# Fitting a nanobody to a Paenibacillus thioredoxin

This site on a Paenibacillus thiol reductase thioredoxin posed a mixed chemical problem: a tryptophan, a proline and aliphatic side chains to cover, loop backbone to hydrogen-bond with, and charges of both signs nearby. All structures and binding effects here were computed, not measured.

Target: MKKLSSASEFEREIQGDQTAVVKFYADWCPDCKRLDQHFGQIISEYPTFNFYDVNVEELVDVAEGQDVRGIPSLLVFRNGQKVAHLHSANLKTPQQARDFLNTL

Starting nanobody: QVQLQESGGGLVQAGGSLRLSCVASGRDFASHAKVWFRQAPGKERKFVAAIHGENPYYAESVKGRFTISRDNAKNTVHLQMNSLKPEDTAVYYCHSATSSDFWLYWGKGTQVTVSS

Numbering runs sequentially along each chain, without an antibody scheme. Initially, the nanobody's CDRs gathered around target W28, CDR3 paired with the backbone of target R69 and I71, and the framework lay against the helix bearing target V60, D61 and E64.

## A33P/D101R/F102L

Binder A33 packed on target W28, and D101 formed a salt bridge with target R69. F102 contacted target W28, V56 and E57 and hydrogen-bonded to the R69 backbone. The bottom line was far poorer predicted binding.

No reliable pose emerged. Arginine facing R69 or proline constraining CDR1 could have been responsible, but the edits were not separated.

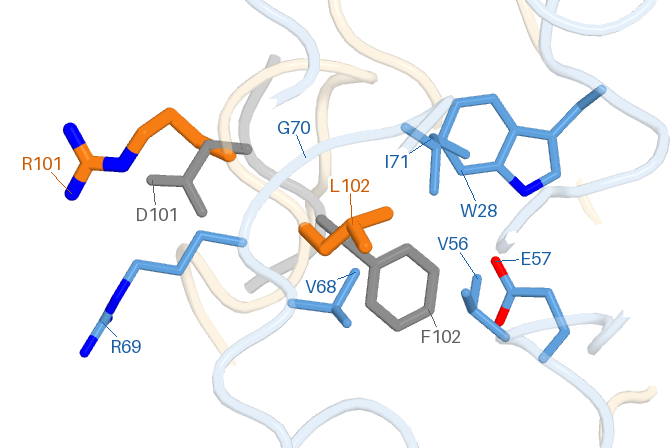
F102L and D101R near target W28, V56 and R69, with old side chains gray, new ones orange and target residues blue. Throughout, dashed lines are the polar contacts of just the one model drawn; the discussion ignores those that don't recur across predictions.

## F102I

This candidate changed only the CDR3 phenylalanine lying against target W28, V56 and E57. Predicted affinity went up, and it became the working design.

I102 kept the backbone bond and packed on target V56, R69 and I71, suggesting that a branched aliphatic chain suited this hydrophobic patch better than a ring. Binder Y57 also gained a hydrogen bond to target K33.

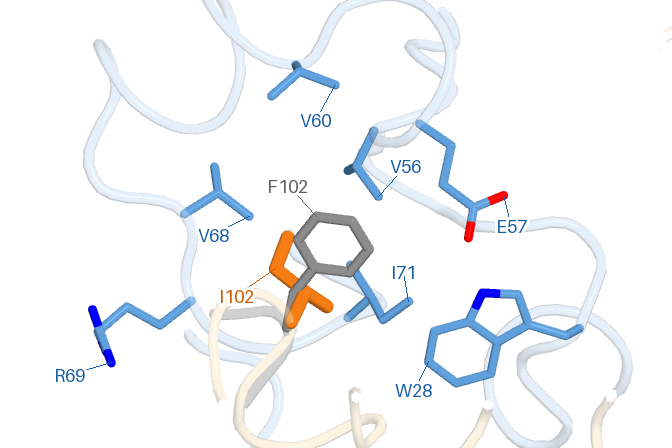
F102I among target W28, V56, R69 and I71.

## Y57Q/S100V

In CDR2, Y57 rested on target D27 and W28 and bonded to K33; in CDR3, S100 grazed target R69 and G70. In silico, the pair lowered affinity sharply.

Q57 retained only D27, while V100 remained peripheral. Losing the ring against W28 was a plausible cause, though valine may have contributed.

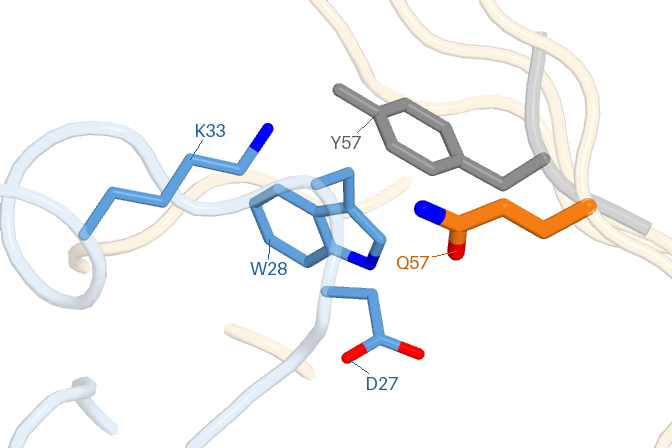
Y57Q beside target D27, W28 and K33.

## Y57S

Here the same tyrosine, with its contacts to target D27, W28 and K33, was replaced alone. Modelled affinity appeared lower than the working design's.

Serine made no persistent contact, presumably being too short to cover W28 or reach K33.

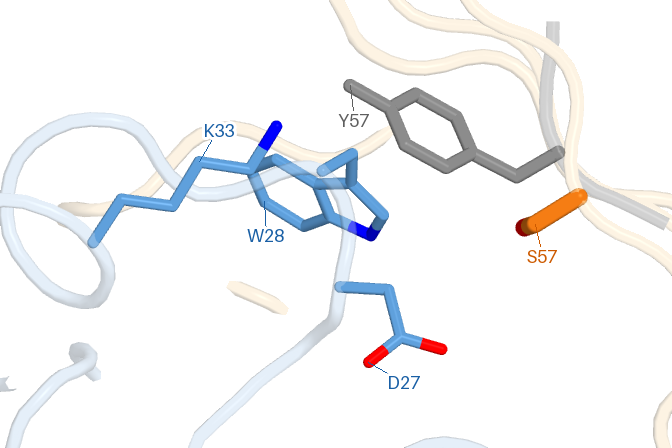
Y57S beside target D27, W28 and K33.

## H52F/W103L

Binder H52 sat against target W28 and P30. W103 spanned target V60, A63, E64 and R69 and hydrogen-bonded to the V68 backbone. For predicted binding, the pair was beneficial, and both edits were carried forward.

F52 kept histidine's partners, perhaps offering those nonpolar rings a better-matched face. L103 touched only E64 and R69, and binder Y57 lost its bond to target K33. The gain came despite these losses and could not be assigned to either edit.

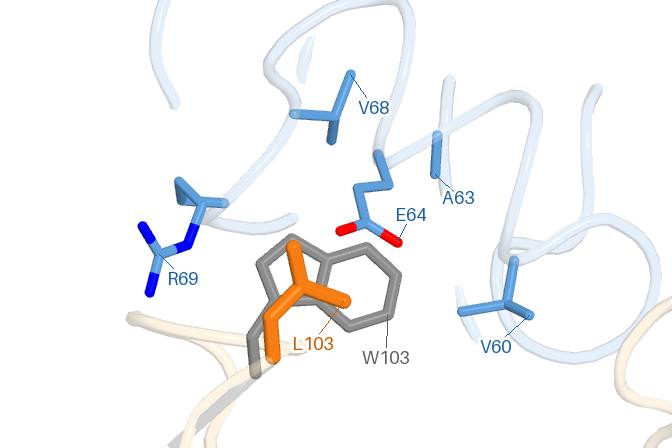
W103L near target V60, E64, V68 and R69.

## S99R

Binder S99 in CDR3 made a backbone-to-backbone hydrogen bond with target I71. The computed verdict on arginine was much poorer binding.

R99 preserved that bond and formed a salt bridge with target D31, but also approached target R34. Repulsion or crowding may have outweighed the new ion pair.

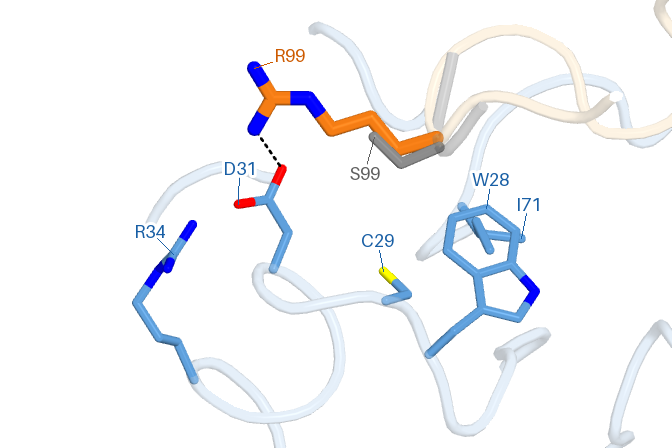
S99R near target D31, R34 and I71.

## S99L

Leucine next replaced the serine paired with target I71. Predicted affinity fell.

L99 kept the backbone bond and added packing on target W28, C29, P30 and I71. Since an uncharged replacement also lost ground, size was probably part of the problem.

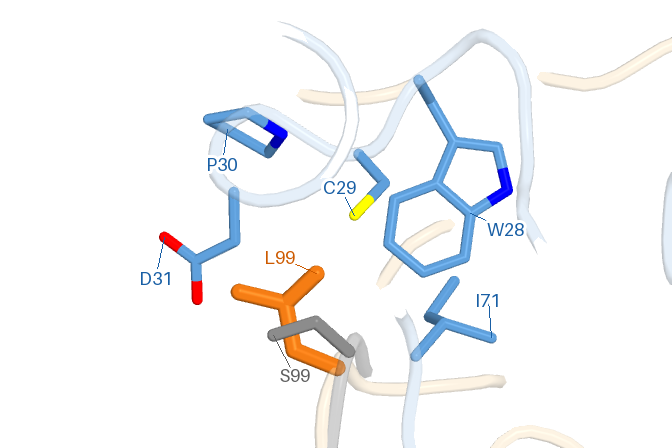
S99L against target W28, C29, P30 and I71.

## A50M/T98N/S100K

All these binder residues were marginal: A50 brushed target W28 and E57, T98 brushed W28, and S100 brushed R69 and G70. In silico, the combination weakened binding greatly.

M50 packed on W28, N98 stayed marginal, and K100 bonded through its backbone to G70, while binder F52 lost target P30. Methionine may have disturbed the packing around W28, or lysine may have been unwelcome near R69.

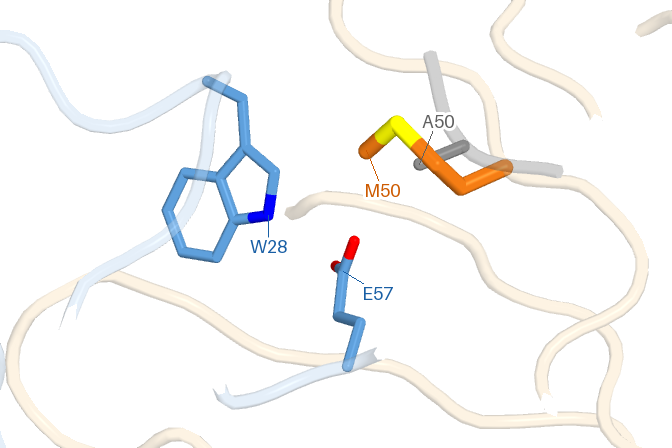
A50M near target W28 and E57.

## F52W/S99N/L103K

Binder F52 covered target W28 and P30, S99 paired with target I71, and L103 lay against target E64 and R69. This candidate's modelled affinity seemed far below the working design's.

W52 kept its partners, and N99 added a hydrogen bond to target D31. K103 lost R69, however, and binder R45 lost target V60. Enlarging 99 or putting positive charge near R69 could each have hurt.

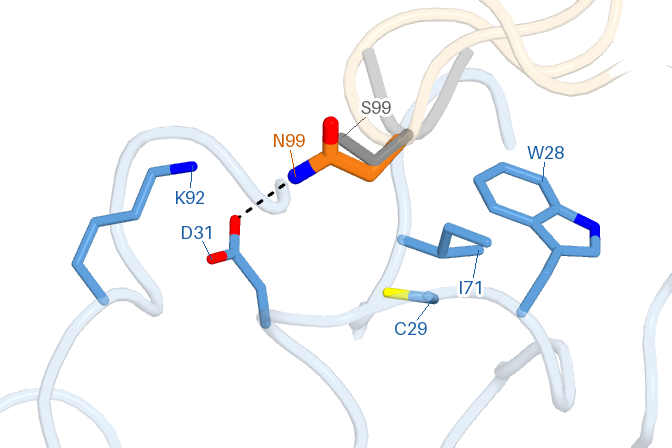
S99N near target W28, D31 and I71.

## F52P

This edit changed only the phenylalanine on target W28 and P30. It was very harmful to predicted binding.

P52 touched W28 alone, and binder Y57 lost W28. In the framework, R45 gained a hydrogen bond involving backbone with target D61, and W106 picked up target V60. Proline probably disrupted CDR2's aromatic cover, and the gains elsewhere did not compensate.

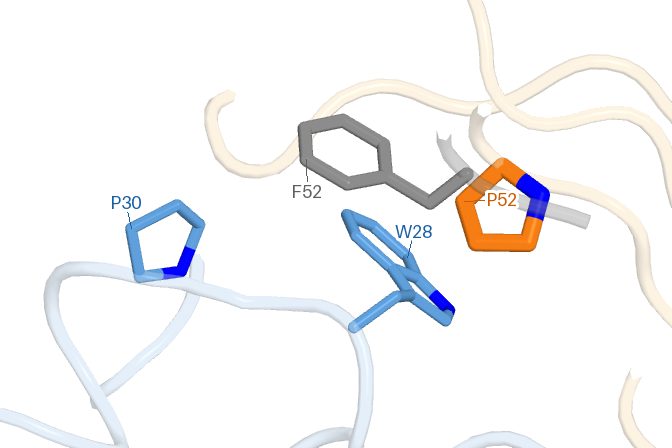
F52P beside target W28 and P30.

## K34M

Binder K34 in CDR1 had no persistent target contact. The upshot of methionine was improved predicted binding, and it joined the working design.

M34 made no steady contact either, so the interface did not explain the gain. An effect on the nanobody's own packing was conceivable.

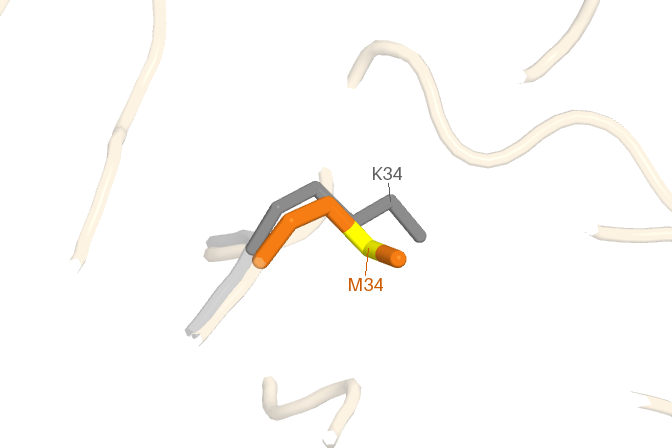
K34M, with no target residue close enough to draw.

## F52V/Y57F

These CDR2 rings both touched target W28, with F52 also on P30 and Y57 on D27. Predicted affinity dropped steeply.

F57 kept tyrosine's contacts, whereas V52 lost P30, as proline had. That pointed toward valine, although a cost from removing the tyrosine hydroxyl could not be excluded.

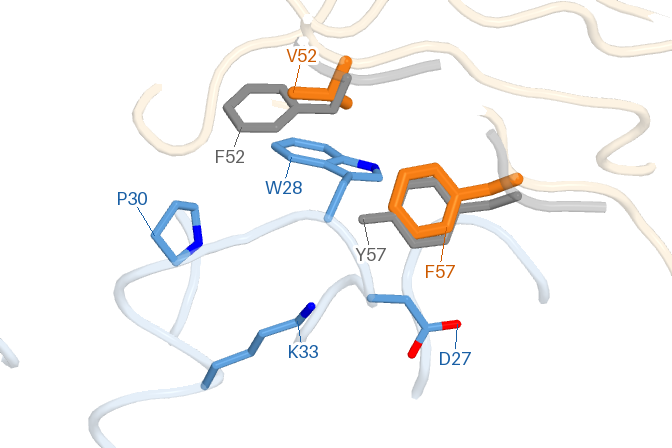
F52V and Y57F around target D27, W28 and P30.

## S99R with M34 present

Arginine again replaced the serine bonded to target I71, now in the working design carrying K34M. In silico, it reduced affinity severely.

R99 kept the backbone bond, packed on target W28, C29 and D31, and again formed the D31 salt bridge close to R34. This reinforced the inference that the position needed a small residue.

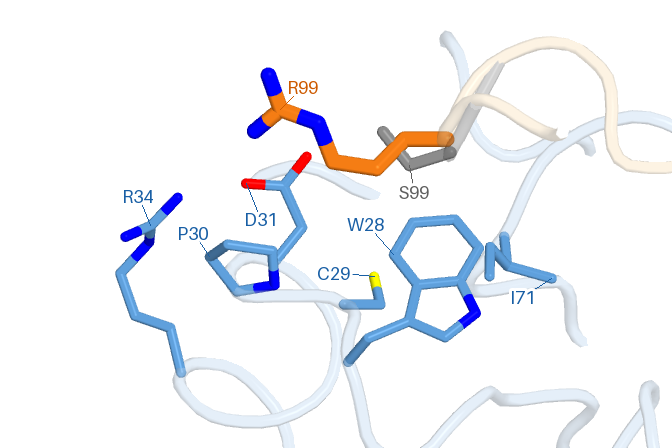
S99R among target W28, C29, D31 and R34.

## L103I

Binder L103, resting on target E64 and R69, was exchanged for its isomer. Modelled affinity appeared to be lower.

I103 had the same partners, leaving the loss unexplained by contacts. Branching nearer the backbone may have fitted less comfortably.

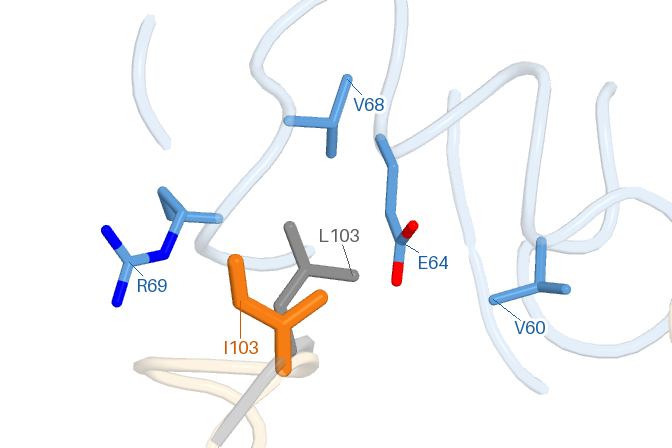
L103I beside target E64 and R69.

## H32R/T98N/S100D

Binder H32 had no steady contact, T98 skimmed target W28, and S100 skimmed target R69 and G70. For predicted binding, the combination was beneficial, and all its edits were kept.

R32 made no lasting contact and N98 stayed marginal. D100 now also brushed target S88 and K92, while binder D101 lost its R69 salt bridge. Aspartate between basic R69 and K92 made electrostatic sense, particularly as the candidate carrying N98 with K100 had fared badly, but other edits confounded that comparison.

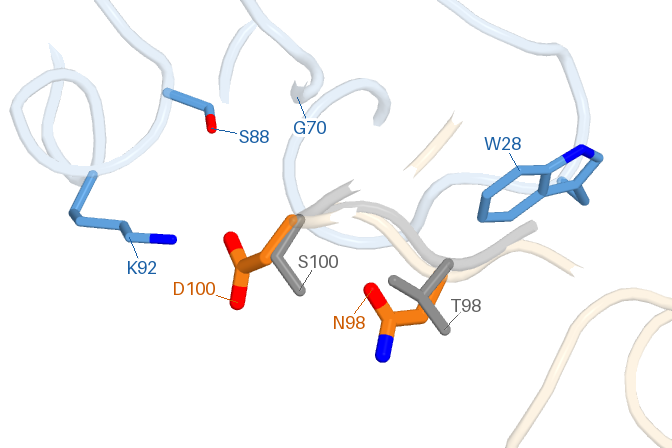
S100D and T98N near target W28, G70, S88 and K92.

## F52Y/N55S

Binder F52 packed on target W28 and P30, while N55 had no stable contact. Computed binding was essentially unaffected, and the working design stood.

Y52 retained both partners and S55 gained none, suggesting that the ring mattered and its added hydroxyl was tolerated.

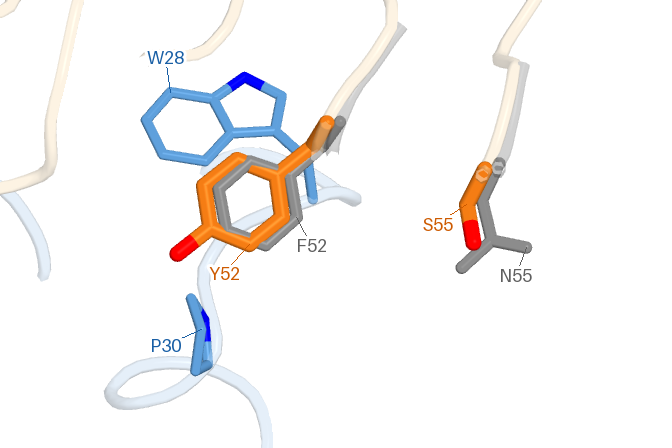
F52Y and N55S near target W28 and P30.

## The final design

The best design carried H32R/K34M/H52F/T98N/S100D/F102I/W103L. Its interface was confidently modelled, and its predicted binding was far better than at the start.

Final nanobody: QVQLQESGGGLVQAGGSLRLSCVASGRDFASRAMVWFRQAPGKERKFVAAIFGENPYYAESVKGRFTISRDNAKNTVHLQMNSLKPEDTAVYYCHSANSDDILLYWGKGTQVTVSS

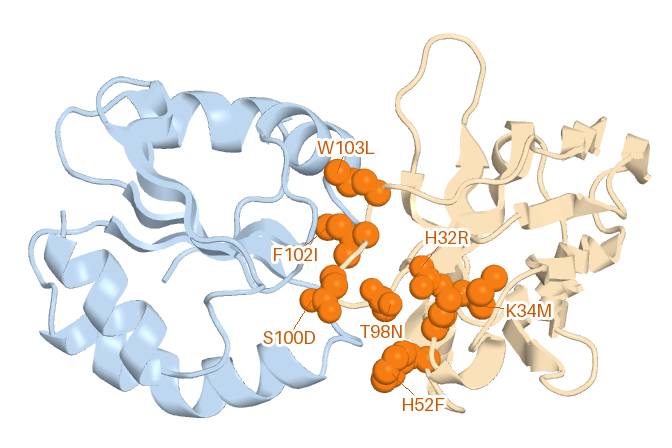
The final complex, target pale blue and binder pale orange, with side chains differing from the start as orange spheres.

## What this target wants

The predictions favored aromatic cover for target W28 and P30: phenylalanine or tyrosine at binder 52 and tyrosine at 57, with A33 and A97 also against W28. In CDR3, they favored a small serine at 99, isoleucine at 102 against target V56, V68, R69 and I71, and leucine at 103 against E64, V68 and R69. Backbone bonds joined binder 99 to target I71, and binder 101 and 102 to R69.

The framework was never edited: F37, F47 and W106 covered target E57 and V60, while R45 formed salt bridges with D61 and E64. Methionine at binder 34 helped for unclear reasons, and aspartate at 100 was favored only in combination.

The predictions argued against enlarging 99, removing the rings at 52 or 57, and isoleucine at 103. More tentatively, they disfavored positive CDR3 side chains near target R69. Extra contacts alone were a poor guide to predicted affinity.